Substitutions in an antibody Fv against a HEAT repeat domain-containing protein

Target, a HEAT repeat domain-containing protein from Bacteroidota (possibly a single domain of it): MSEIKRNDNRFNNIIKDLLSDDNQKILVALKQLRISGKPEAIHPILDVYIKNNDAEIKQEISSLLFDLKLEKAIDELIKAIASKKYSEIKPFLISIFWQSGLDVSNHIDFLIKQAIKNDYLVCLEVLTVIENFDATFNEEEINDLILDLEEAIDEDETEKQNLLLSLKVVLQQLNVEF

Starting Fv, numbered sequentially along each chain: VH: QVQLQESGPGLVKPSETLSLTCTVSGFTGVNVAYHWVRQAPGKGLEWLGVILDNGITNYNTPFTSRLTISVDTSKNQFSLKLSSVTAADTAVYYCARGTDSILKHWGQGTLVTVSS VL: EIVLTQSPDFQSVTPKEKVTITCRASQSIFKRLHWYQQKPDQSPKLLIKHAKKLMSGIPSRFSGSGSGTDFTLTINSLEAEDAATYYCQQSLKVPLTFGQGTKLEIK

Modelled complex:
Amino acid sequence: MSEIKRNDNRFNNIIKDLLSDDNQKILVALKQLRISGKPEAIHPILDVYIKNNDAEIKQEISSLLFDLKLEKAIDELIKAIASKKYSEIKPFLISIFWQSGLDVSNHIDFLIKQAIKNDYLVCLEVLTVIENFDATFNEEEINDLILDLEEAIDEDETEKQNLLLSLKVVLQQLNVEF
Amino acid sequence: QVQLQESGPGLVKPSETLSLTCTVSGFTGVNVAYHWVRQAPGKGLEWLGVILDNGITNYNTPFTSRLTISVDTSKNQFSLKLSSVTAADTAVYYCARGTDSILKHWGQGTLVTVSS
Amino acid sequence: EIVLTQSPDFQSVTPKEKVTITCRASQSIFKRLHWYQQKPDQSPKLLIKHAKKLMSGIPSRFSGSGSGTDFTLTINSLEAEDAATYYCQQSLKVPLTFGQGTKLEIK
């Protein structure tokens, strides 16, 4: 009980320093989160990433996010990708999945929908993530996603069409079961 | 506005080759496929085959030895050749354009009678 | 090859009534089912793609439903101009196949 409450206070102080205007406090907080980080830190870290233009801070945030190992981080990243707040960094957010090696295969439907509704760079990052999936998927779900891609391909007149075609081929090669 | 028009002889003798051309006008696109479908008098629709924009063809099983579909991209035309015809090949022949899955634009159809 | 069986083969209908036509696939085709209308002496016309997506210019009284093996075309308030033969078509596997057709006549 007291150990849990003491850890919460230490974490809250780290987040307070992270969200400060002092770049030295931010850097110290990022190094502490590497050791004792929780999924709850992901959105505050992203808030700093979009607000602060310091190259060292952005580099440290990228290094931290690319080293993520906690599966609960997946849900926080998915929420961030779906959020309007982080819309300008969607390609970066999606790249975290293939950079970190987090297994996001359970969110294939979400990823395909992001590729369809967003621009070329978002689609490219989704393709990179999905190319490396090694899971087994539900056959009906994959067929529905392929159908969604086929409709998007028919309507697309931009260079993104070739990425959508590549995505379709990748989905056709996934392991499926009934 | 995509328009398709079948052309060719309306009468073909048994054992000869049925040859039709479909002229496509008013549209160019990507990811398109060109189909032939026929309908015997008073009967349903029968898919014959397709040629894709990459030149790949797929034919309905009964026709694999007799059917050739080809394209002339310089003329916006695709063609049907059905060899060794019999009275059973008498039908209205339609050309269609769409994807490999759906037939969105259809020609008006042309009746081909196989008779001596 | 995937066989599509339509029901009924023929139906005599009164204007303003709701009409339902069914199409059964010999195996699951997911949502890869399309509906065509062919009026007398005319070419077929694509009404609905992918089980339920209404094509542009088709009246909203037409709707489609189903997935897997069982599909339905519905005309909510039949118009005289809807007298035609209706075909389902699958696109899961080559060869593409059509149902045998359902003929609607006005009574």
């Amino acid at each position: 009980m007291s150990e849990i409450k003491r850890n919460d206070n230490r974490f809250n102080n780290i987040i307070k320093d992270l969200l400060s205007d002092d770049n030295q406090k931010i850097l110290v907080a990022l190094k502490q989160l590497r050791i004792s980080g929780k999924p709850e830190a992901i959105h505050p870290i992203l808030d700093v990433y979009i607000k602060n233009n310091d190259a060292e801070i952005k580099q440290e945030i990228s290094s931290l996010l690319f080293d993520l190992k906690l599966e609960k981080a997946i849900d926080e990243l998915i929420k961030a990708i779906a959020s309007k707040k982080y819309s300008e960094i969607k390609p970066f957010l999606i790249s975290i999945f293939w950079q970190s090696g987090l297994d996001v295969s359970n969110h294939i439907d979400f990823l395909i929908k992001q590729a369809i509704k967003n621009d070329y760079l978002v689609c490219l990052e989704v393709l990179t993530v999905i190319e490396n999936f090694d899971a087994t998927f539900n056959e009906e779900e994959i067929n529905d996603l392929i159908l969604d891609l086929e409709e998007a391909i028919d309507e697309d007149e931009t260079e993104k069409q070739n990425l959508l075609l590549s995505l379709k081929v990748v989905l056709q090669q996934l392991n499926v079961e009934f | 506005q995509v328009q398709l028009q079948e052309s060719g002889p309306g009468l073909v003798k048994p054992s000869e080759t049925l040859s039709l051309t479909c002229t496509v006008s008013g549209f160019t696109g990507v990811n398109v496929a060109y189909h032939w479908v026929r309908q015997a008098p008073g009967k349903g629709l029968e898919w014959l085959g397709v040629i894709l924009d990459n030149g790949i063809t797929n034919y309905n099983t009964p026709f694999t030895s007799r059917l050739t579909i080809s394209v002339d991209t310089s003329k916006n035309q695709f063609s049907l050749k059905l060899s060794s015809v019999t009275a059973a090949d008498t039908a209205v022949y339609y050309c269609a354009r769409g994807t490999d899955s759906i037939l969105k634009h259809w020609g008006q159809g042309t009746l081909v009678t196989v008779s001596s | 090859e995937i066989v599509l069986t339509q029901s009924p083969d023929f139906q005599s209908v009164t204007p303003k009534e709701k009409v339902t036509i069914t199409c059964r696939a010999s195996q699951s085709i997911f949502k890869r089912l399309h509906w065509y209308q062919q009026k007398p002496d005319q070419s077929p016309k694509l009404l609905i793609k992918h089980a339920k997506k209404l094509m542009s210019g088709i009246p909203s009284r037409f709707s489609g439903s189903g997935s897997g093996t069982d599909f339905t075309l519905t005309i909510n308030s039949l118009e005289a101009e809807d007298a035609a033969t209706y075909y389902c078509q699958q696109s899961l596997k080559v060869p593409l196949t059509f149902g045998q057709g359902t003929k609607l006549e006005i009574k």

Nothing here was measured experimentally; all structures and binding effects were predicted computationally.

Round 1. VH p.Thr99Ala in CDR-H3 was paired with VL p.Arg32Tyr in CDR-L1. The threonine had grazed target Asp154, while the arginine had hydrogen-bonded to target Asn143 and formed a salt bridge with target Glu150. Predicted binding was much weaker than for the starting design. No reliable bound structure emerged, and neither substitution could be blamed individually.

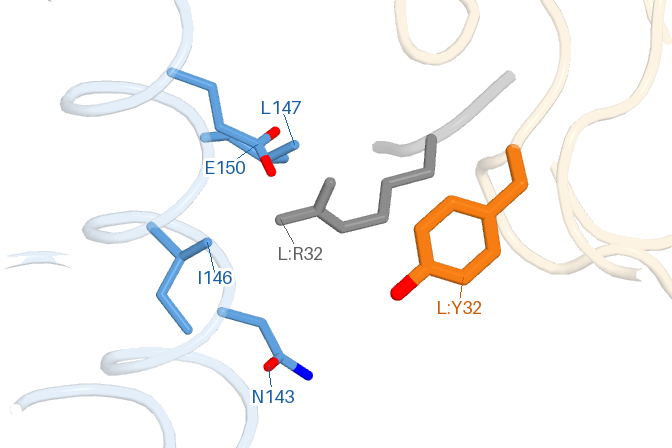
VL p.Arg32Tyr, with the old side chain gray, the new one orange, and target Asn143, Ile146, Leu147 and Glu150 blue. Only one of the repeated predictions is pictured each time, with dashes for its possible hydrogen bonds; the discussion ignores those that don't recur across predictions.

Round 2. VL p.Arg32Tyr was combined with VL p.Leu92Asn in CDR-L3, where leucine had only brushed target Asn143. The variant came out far behind in the prediction. Its contacts could not be established, but tyrosine was common to both rounds, suggesting that its bulky ring fitted poorly beside target Asn143.

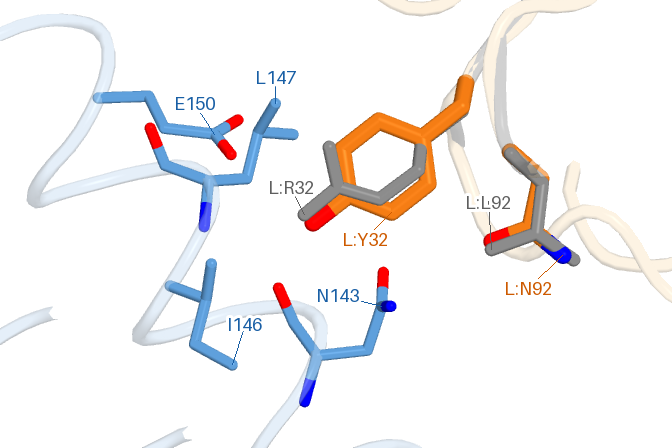
VL p.Arg32Tyr and p.Leu92Asn overlaid on the earlier pose, with target Asn143, Ile146, Leu147 and Glu150.

Round 3. VL p.Arg32Asn accompanied VL p.His50Tyr in CDR-L2. The histidine had rested against target Leu147 and Glu151, hydrogen-bonding to the latter. The pair greatly weakened predicted binding, leaving no dependable model from which to separate their effects.

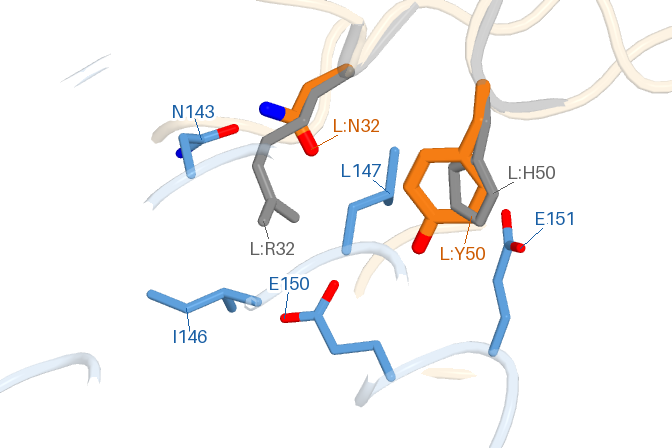
VL p.Arg32Asn and p.His50Tyr overlaid on the earlier pose, with target Asn143, Leu147, Glu150 and Glu151.

Round 4. VL p.Arg32Asn alone replaced the arginine that had engaged target Asn143 and Glu150. It came out ahead in the prediction and became the current lead. Asparagine kept a hydrogen bond to target Asn143 and lay against target Leu147. The Fv shifted, bringing VH Asn31 against target Leu165, VH Lys104 into a salt bridge with target Asp154, and VH Asp100 near the likewise negative target Glu150. The shorter side chain probably permitted a better overall fit. This also implicated VL Tyr50 in round 3.

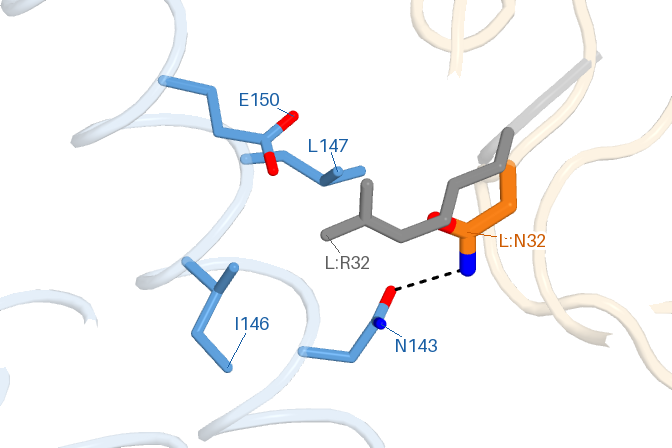
VL p.Arg32Asn beside target Asn143, Ile146, Leu147 and Glu150.

Round 5. VH p.Asp100Lys reversed a CDR-H3 charge near target Glu150, and VL p.Phe30Asn replaced a CDR-L1 ring lying across target Glu139, Glu140 and Asn143. Predicted binding was much weaker than for the current lead. The Fv could not be placed reliably; losing the ring's broad contact may have outweighed any benefit from the charge reversal.

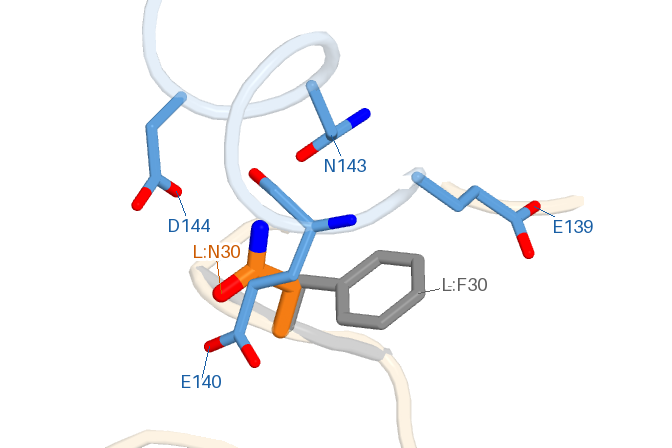
VL p.Phe30Asn overlaid on the earlier pose, with target Glu139, Glu140, Asn143 and Asp144.

Round 6. VL p.Lys31Arg in CDR-L1 was tested with VL p.His50Tyr. The lysine had formed a salt bridge with target Asp144, and the histidine had contacted target Leu147 and Glu151. The prediction put this variant far behind, without a trustworthy structure. Because arginine preserved the charge and tyrosine was already implicated, the larger ring at VL position 50 was the likelier cause.

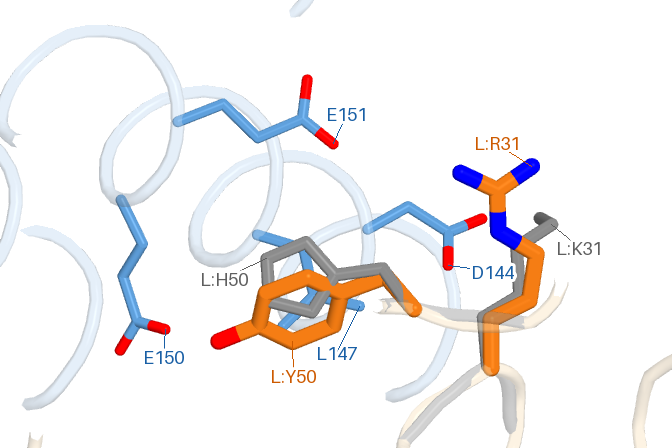
VL p.Lys31Arg and p.His50Tyr overlaid on the earlier pose, with target Asp144, Leu147, Glu150 and Glu151.

Round 7. VH p.Lys104Asp replaced the CDR-H3 salt-bridge partner of target Asp154, while VL p.Met55Glu changed a CDR-L2 residue without persistent target contact. Much weaker predicted binding followed. The geometry was uncertain, but an acid facing target Asp154 would plausibly have turned attraction into repulsion.

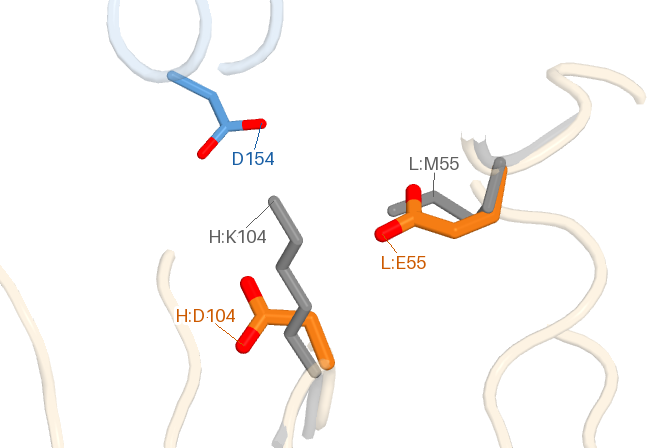
VH p.Lys104Asp and VL p.Met55Glu overlaid on the earlier pose, with target Asp154.

Round 8. VH p.Val30Gln in CDR-H1 came with VL p.Asn32His. The valine had sat against target Gln161 and Leu165, and the asparagine had engaged target Asn143 and Leu147. The variant fell far behind in the prediction, with no clear binding orientation. Both replacements were larger, so crowding was possible at either site.

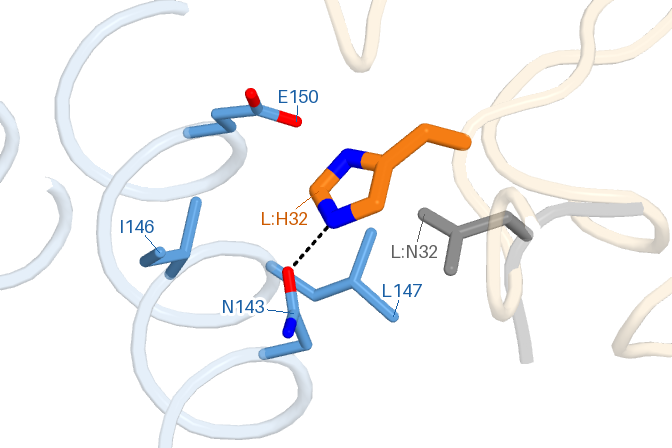
VL p.Asn32His beside target Asn143, Ile146, Leu147 and Glu150.

Round 9. VH p.Asp100Glu lengthened the acid near target Glu150, and VL p.Met55Glu again replaced the methionine that lacked a regular target partner. Predicted binding was stronger, and both substitutions entered the current lead. VH Glu100 lightly touched target Gln172, VL Glu55 made no lasting contact, and VL Lys53 gained a salt bridge with target Glu155. The longer acid may have eased repulsion from target Glu150, although neither substitution was isolated. Tolerance of VL Glu55 here pointed to VH Asp104 as the problem in round 7.

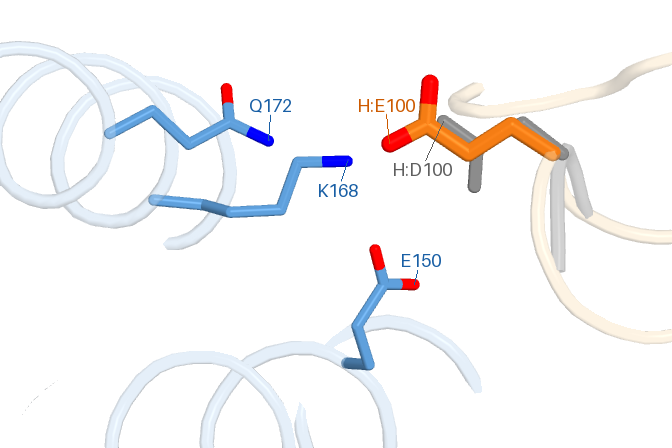
VH p.Asp100Glu with target Glu150, Lys168 and Gln172.

Round 10. VH p.Asn31Asp in CDR-H1 was joined by VH p.Thr99Asn. The original asparagine had hydrogen-bonded to target Glu150 and Lys168 and touched target Leu165; the threonine had just reached target Glu150. The pair came out ahead in the prediction and was carried forward. VH Asp31 lay against target Leu165 and Lys168, and both it and VH Glu100 formed salt bridges with that lysine. VH Asn99 and VL His50 gained hydrogen bonds to target Glu150, and VH Val30 settled against target Leu165. The gain likely reflected acids meeting a positive spot on a largely acidic surface, with hydrogen-bond donors serving the nearby glutamate.

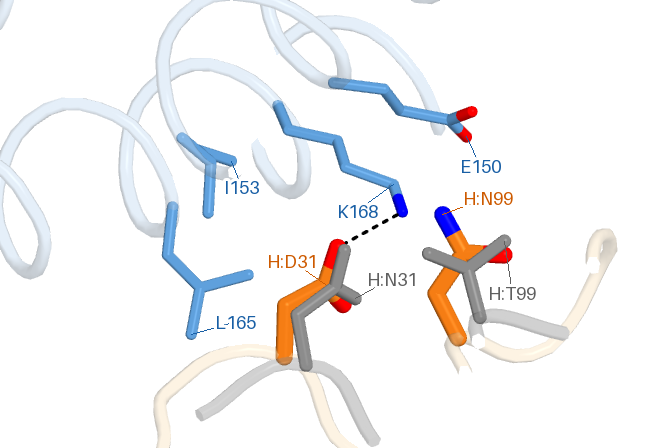
VH p.Asn31Asp and p.Thr99Asn with target Glu150, Ile153, Leu165 and Lys168.

Round 11. VH p.Leu52Asp and p.Ile56Asn replaced hydrophobic CDR-H2 residues that had no consistent target contact. Predicted binding was weaker than for the current lead. The new residues did not engage the target either, so contacts did not explain the loss.

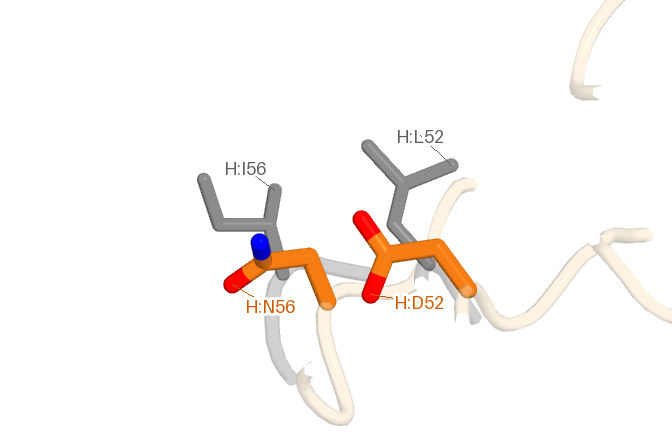
VH p.Leu52Asp and p.Ile56Asn, with no target residue close enough to draw.

Round 12. VH p.Ile102Leu changed a CDR-H3 residue that had skimmed target Glu150, and VL p.Phe30Leu replaced the ring on target Glu139, Glu140 and Asn143. In the prediction, the variant finished far behind. No reliable contacts could be read. Leucine may have been a poor stand-in for a flat aromatic face, though the VH substitution could also have contributed.

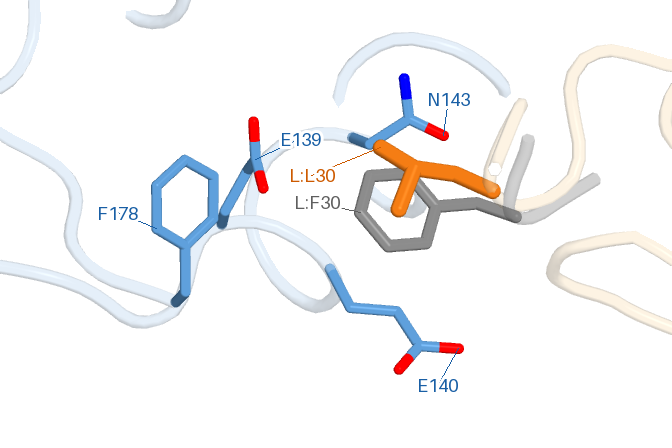
VL p.Phe30Leu with target Glu139, Glu140, Asn143 and Phe178.

Round 13. VH p.Lys104Tyr alone replaced the lysine paired with target Asp154. Predicted binding became much weaker, and the bound arrangement was unresolved. Together with round 7, this suggested that the position needed a positive charge, which neither tyrosine nor aspartate supplied.

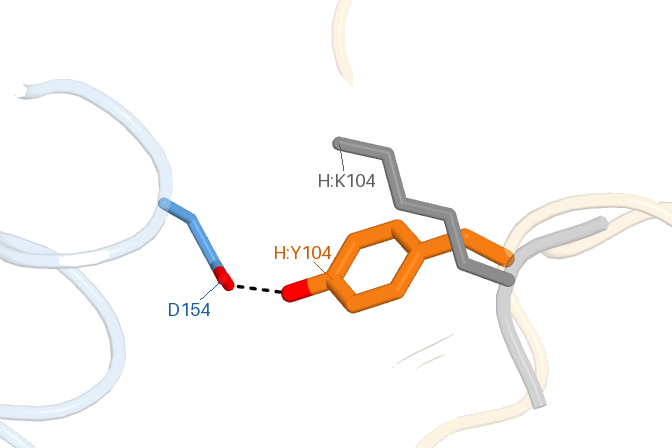
VH p.Lys104Tyr beside target Asp154.

Round 14. VH p.Asp31Asn restored the starting residue where aspartate had touched target Leu165 and formed a salt bridge with target Lys168. The reversion came out behind in the prediction. Asparagine retained only the leucine contact; VH Val30 also lost target Leu165, and VH Asn99 lost its hydrogen bond to target Glu150. This isolated a contribution from VH Asp31, whose salt bridge probably helped position neighbouring contacts.

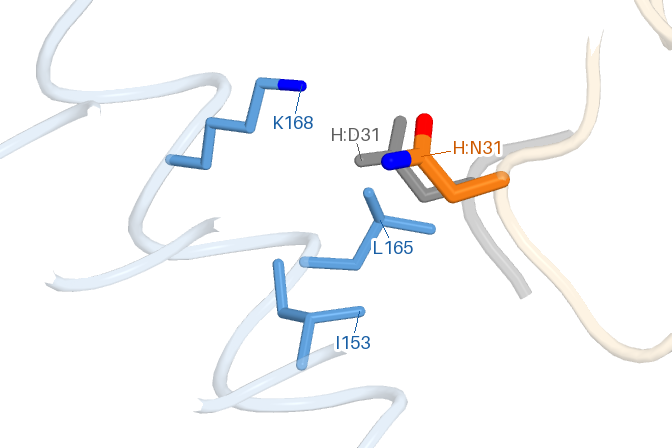
VH p.Asp31Asn with target Ile153, Leu165 and Lys168.

Round 15. VL p.Phe30His was combined with VL p.Lys53His in CDR-L2. The phenylalanine had covered target Glu139, Glu140 and Asn143, while the lysine had touched target Glu151 and paired with target Glu155. Predicted binding was far weaker, with no convincing placement of the Fv. Histidine, polar and mostly uncharged at neutral pH, may have compromised the packing, the salt bridge or both.

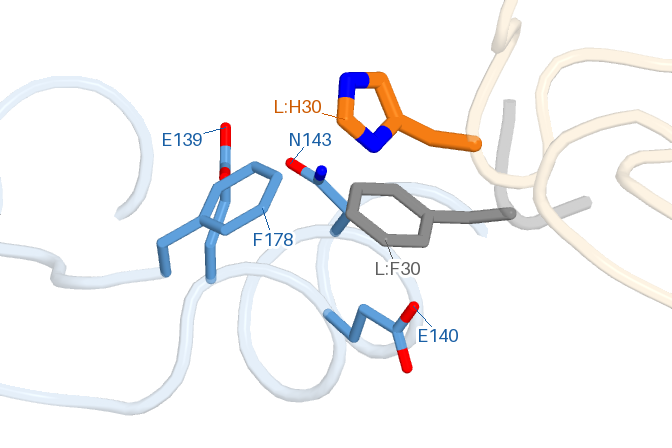
VL p.Phe30His with target Glu139, Glu140, Asn143 and Phe178.

Round 16. VH p.Thr28Ser in CDR-H1 and VL p.Leu33Phe in CDR-L1 altered residues without sustained target contact. The variant came out about level in the prediction, and the current lead was retained. Neither replacement acquired a target partner, consistent with the lack of change.

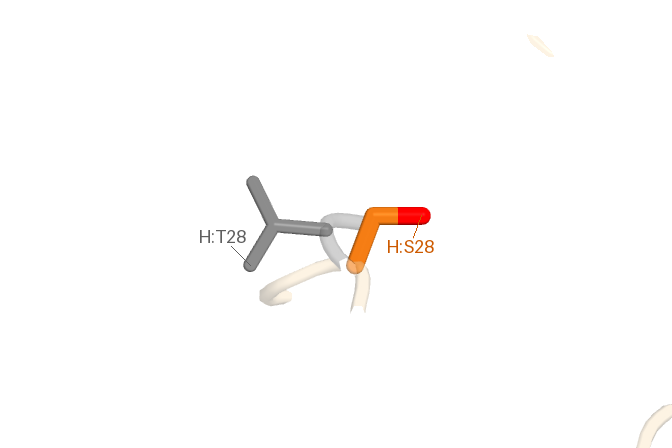
VH p.Thr28Ser, with no target residue close enough to draw.

Round 17. VH p.Glu100Tyr was paired with VL p.Phe30Arg. The glutamate, though near target Glu150, had formed a salt bridge with target Lys168 and a hydrogen bond with target Gln172; the phenylalanine had rested on target Glu139, Glu140 and Asn143. The prediction left this variant far behind, with its contacts undetermined. Either loss could have been responsible, but every variant lacking VL Phe30 had fared poorly, suggesting that its packing mattered even among acidic neighbours.

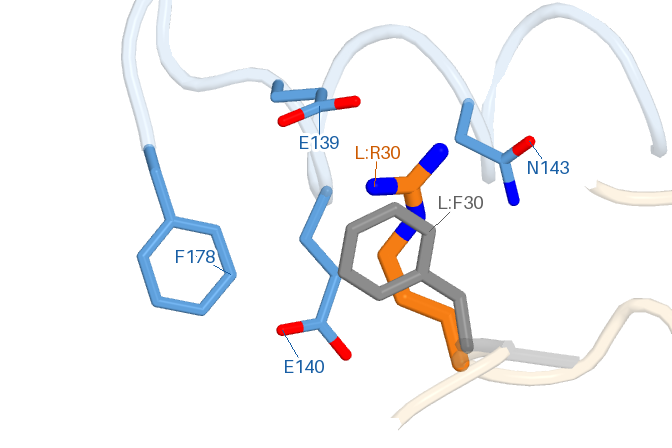
VL p.Phe30Arg overlaid on the earlier pose, with target Glu139, Glu140, Asn143 and Phe178.

The best design overall came from round 10, with much stronger predicted binding than the start and a confidently modelled interface. It carried VH p.Asn31Asp, p.Thr99Asn and p.Asp100Glu, together with VL p.Arg32Asn and p.Met55Glu.

Final Fv: VH: QVQLQESGPGLVKPSETLSLTCTVSGFTGVDVAYHWVRQAPGKGLEWLGVILDNGITNYNTPFTSRLTISVDTSKNQFSLKLSSVTAADTAVYYCARGNESILKHWGQGTLVTVSS VL: EIVLTQSPDFQSVTPKEKVTITCRASQSIFKNLHWYQQKPDQSPKLLIKHAKKLESGIPSRFSGSGSGTDFTLTINSLEAEDAATYYCQQSLKVPLTFGQGTKLEIK

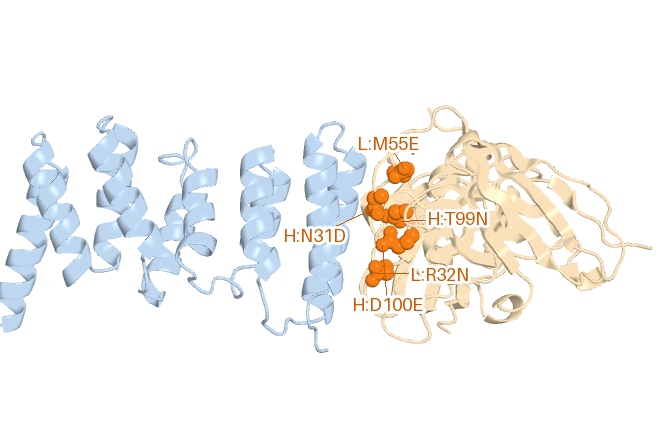
The final complex, with the target pale blue, the Fv pale orange, and side chains differing from the start as orange spheres.

Against this largely acidic, helical surface, the predictions favored matching charges locally. Lysines met the target's acids: VH Lys104 and framework VL Lys49 at target Asp154, VL Lys31 at target Asp144, and VL Lys53 at target Glu155. Conversely, acidic VH Asp31 and Glu100 met target Lys168. Of these pairings, those of VH Lys104 and Asp31 were supported by single substitutions. Some like-charge proximity was tolerated, with VH Glu100 near target Glu150 and VL Glu55 near target Asp154.

The favored design also placed compact, polar VL Asn32 at target Asn143 and Leu147, and hydrogen-bond donors VH Asn99 and VL His50 at target Glu150, the histidine also reaching target Glu151. Nonpolar packing came from VH Val30 on target Gln161 and Leu165, and from aromatic VL Phe30 across target Glu139, Glu140 and Asn143. The predictions argued against removing the charge at VH position 31 or 104, larger residues at VL position 32, tyrosine at VL position 50, and replacing VL Phe30, although the last two cautions rested entirely on paired substitutions.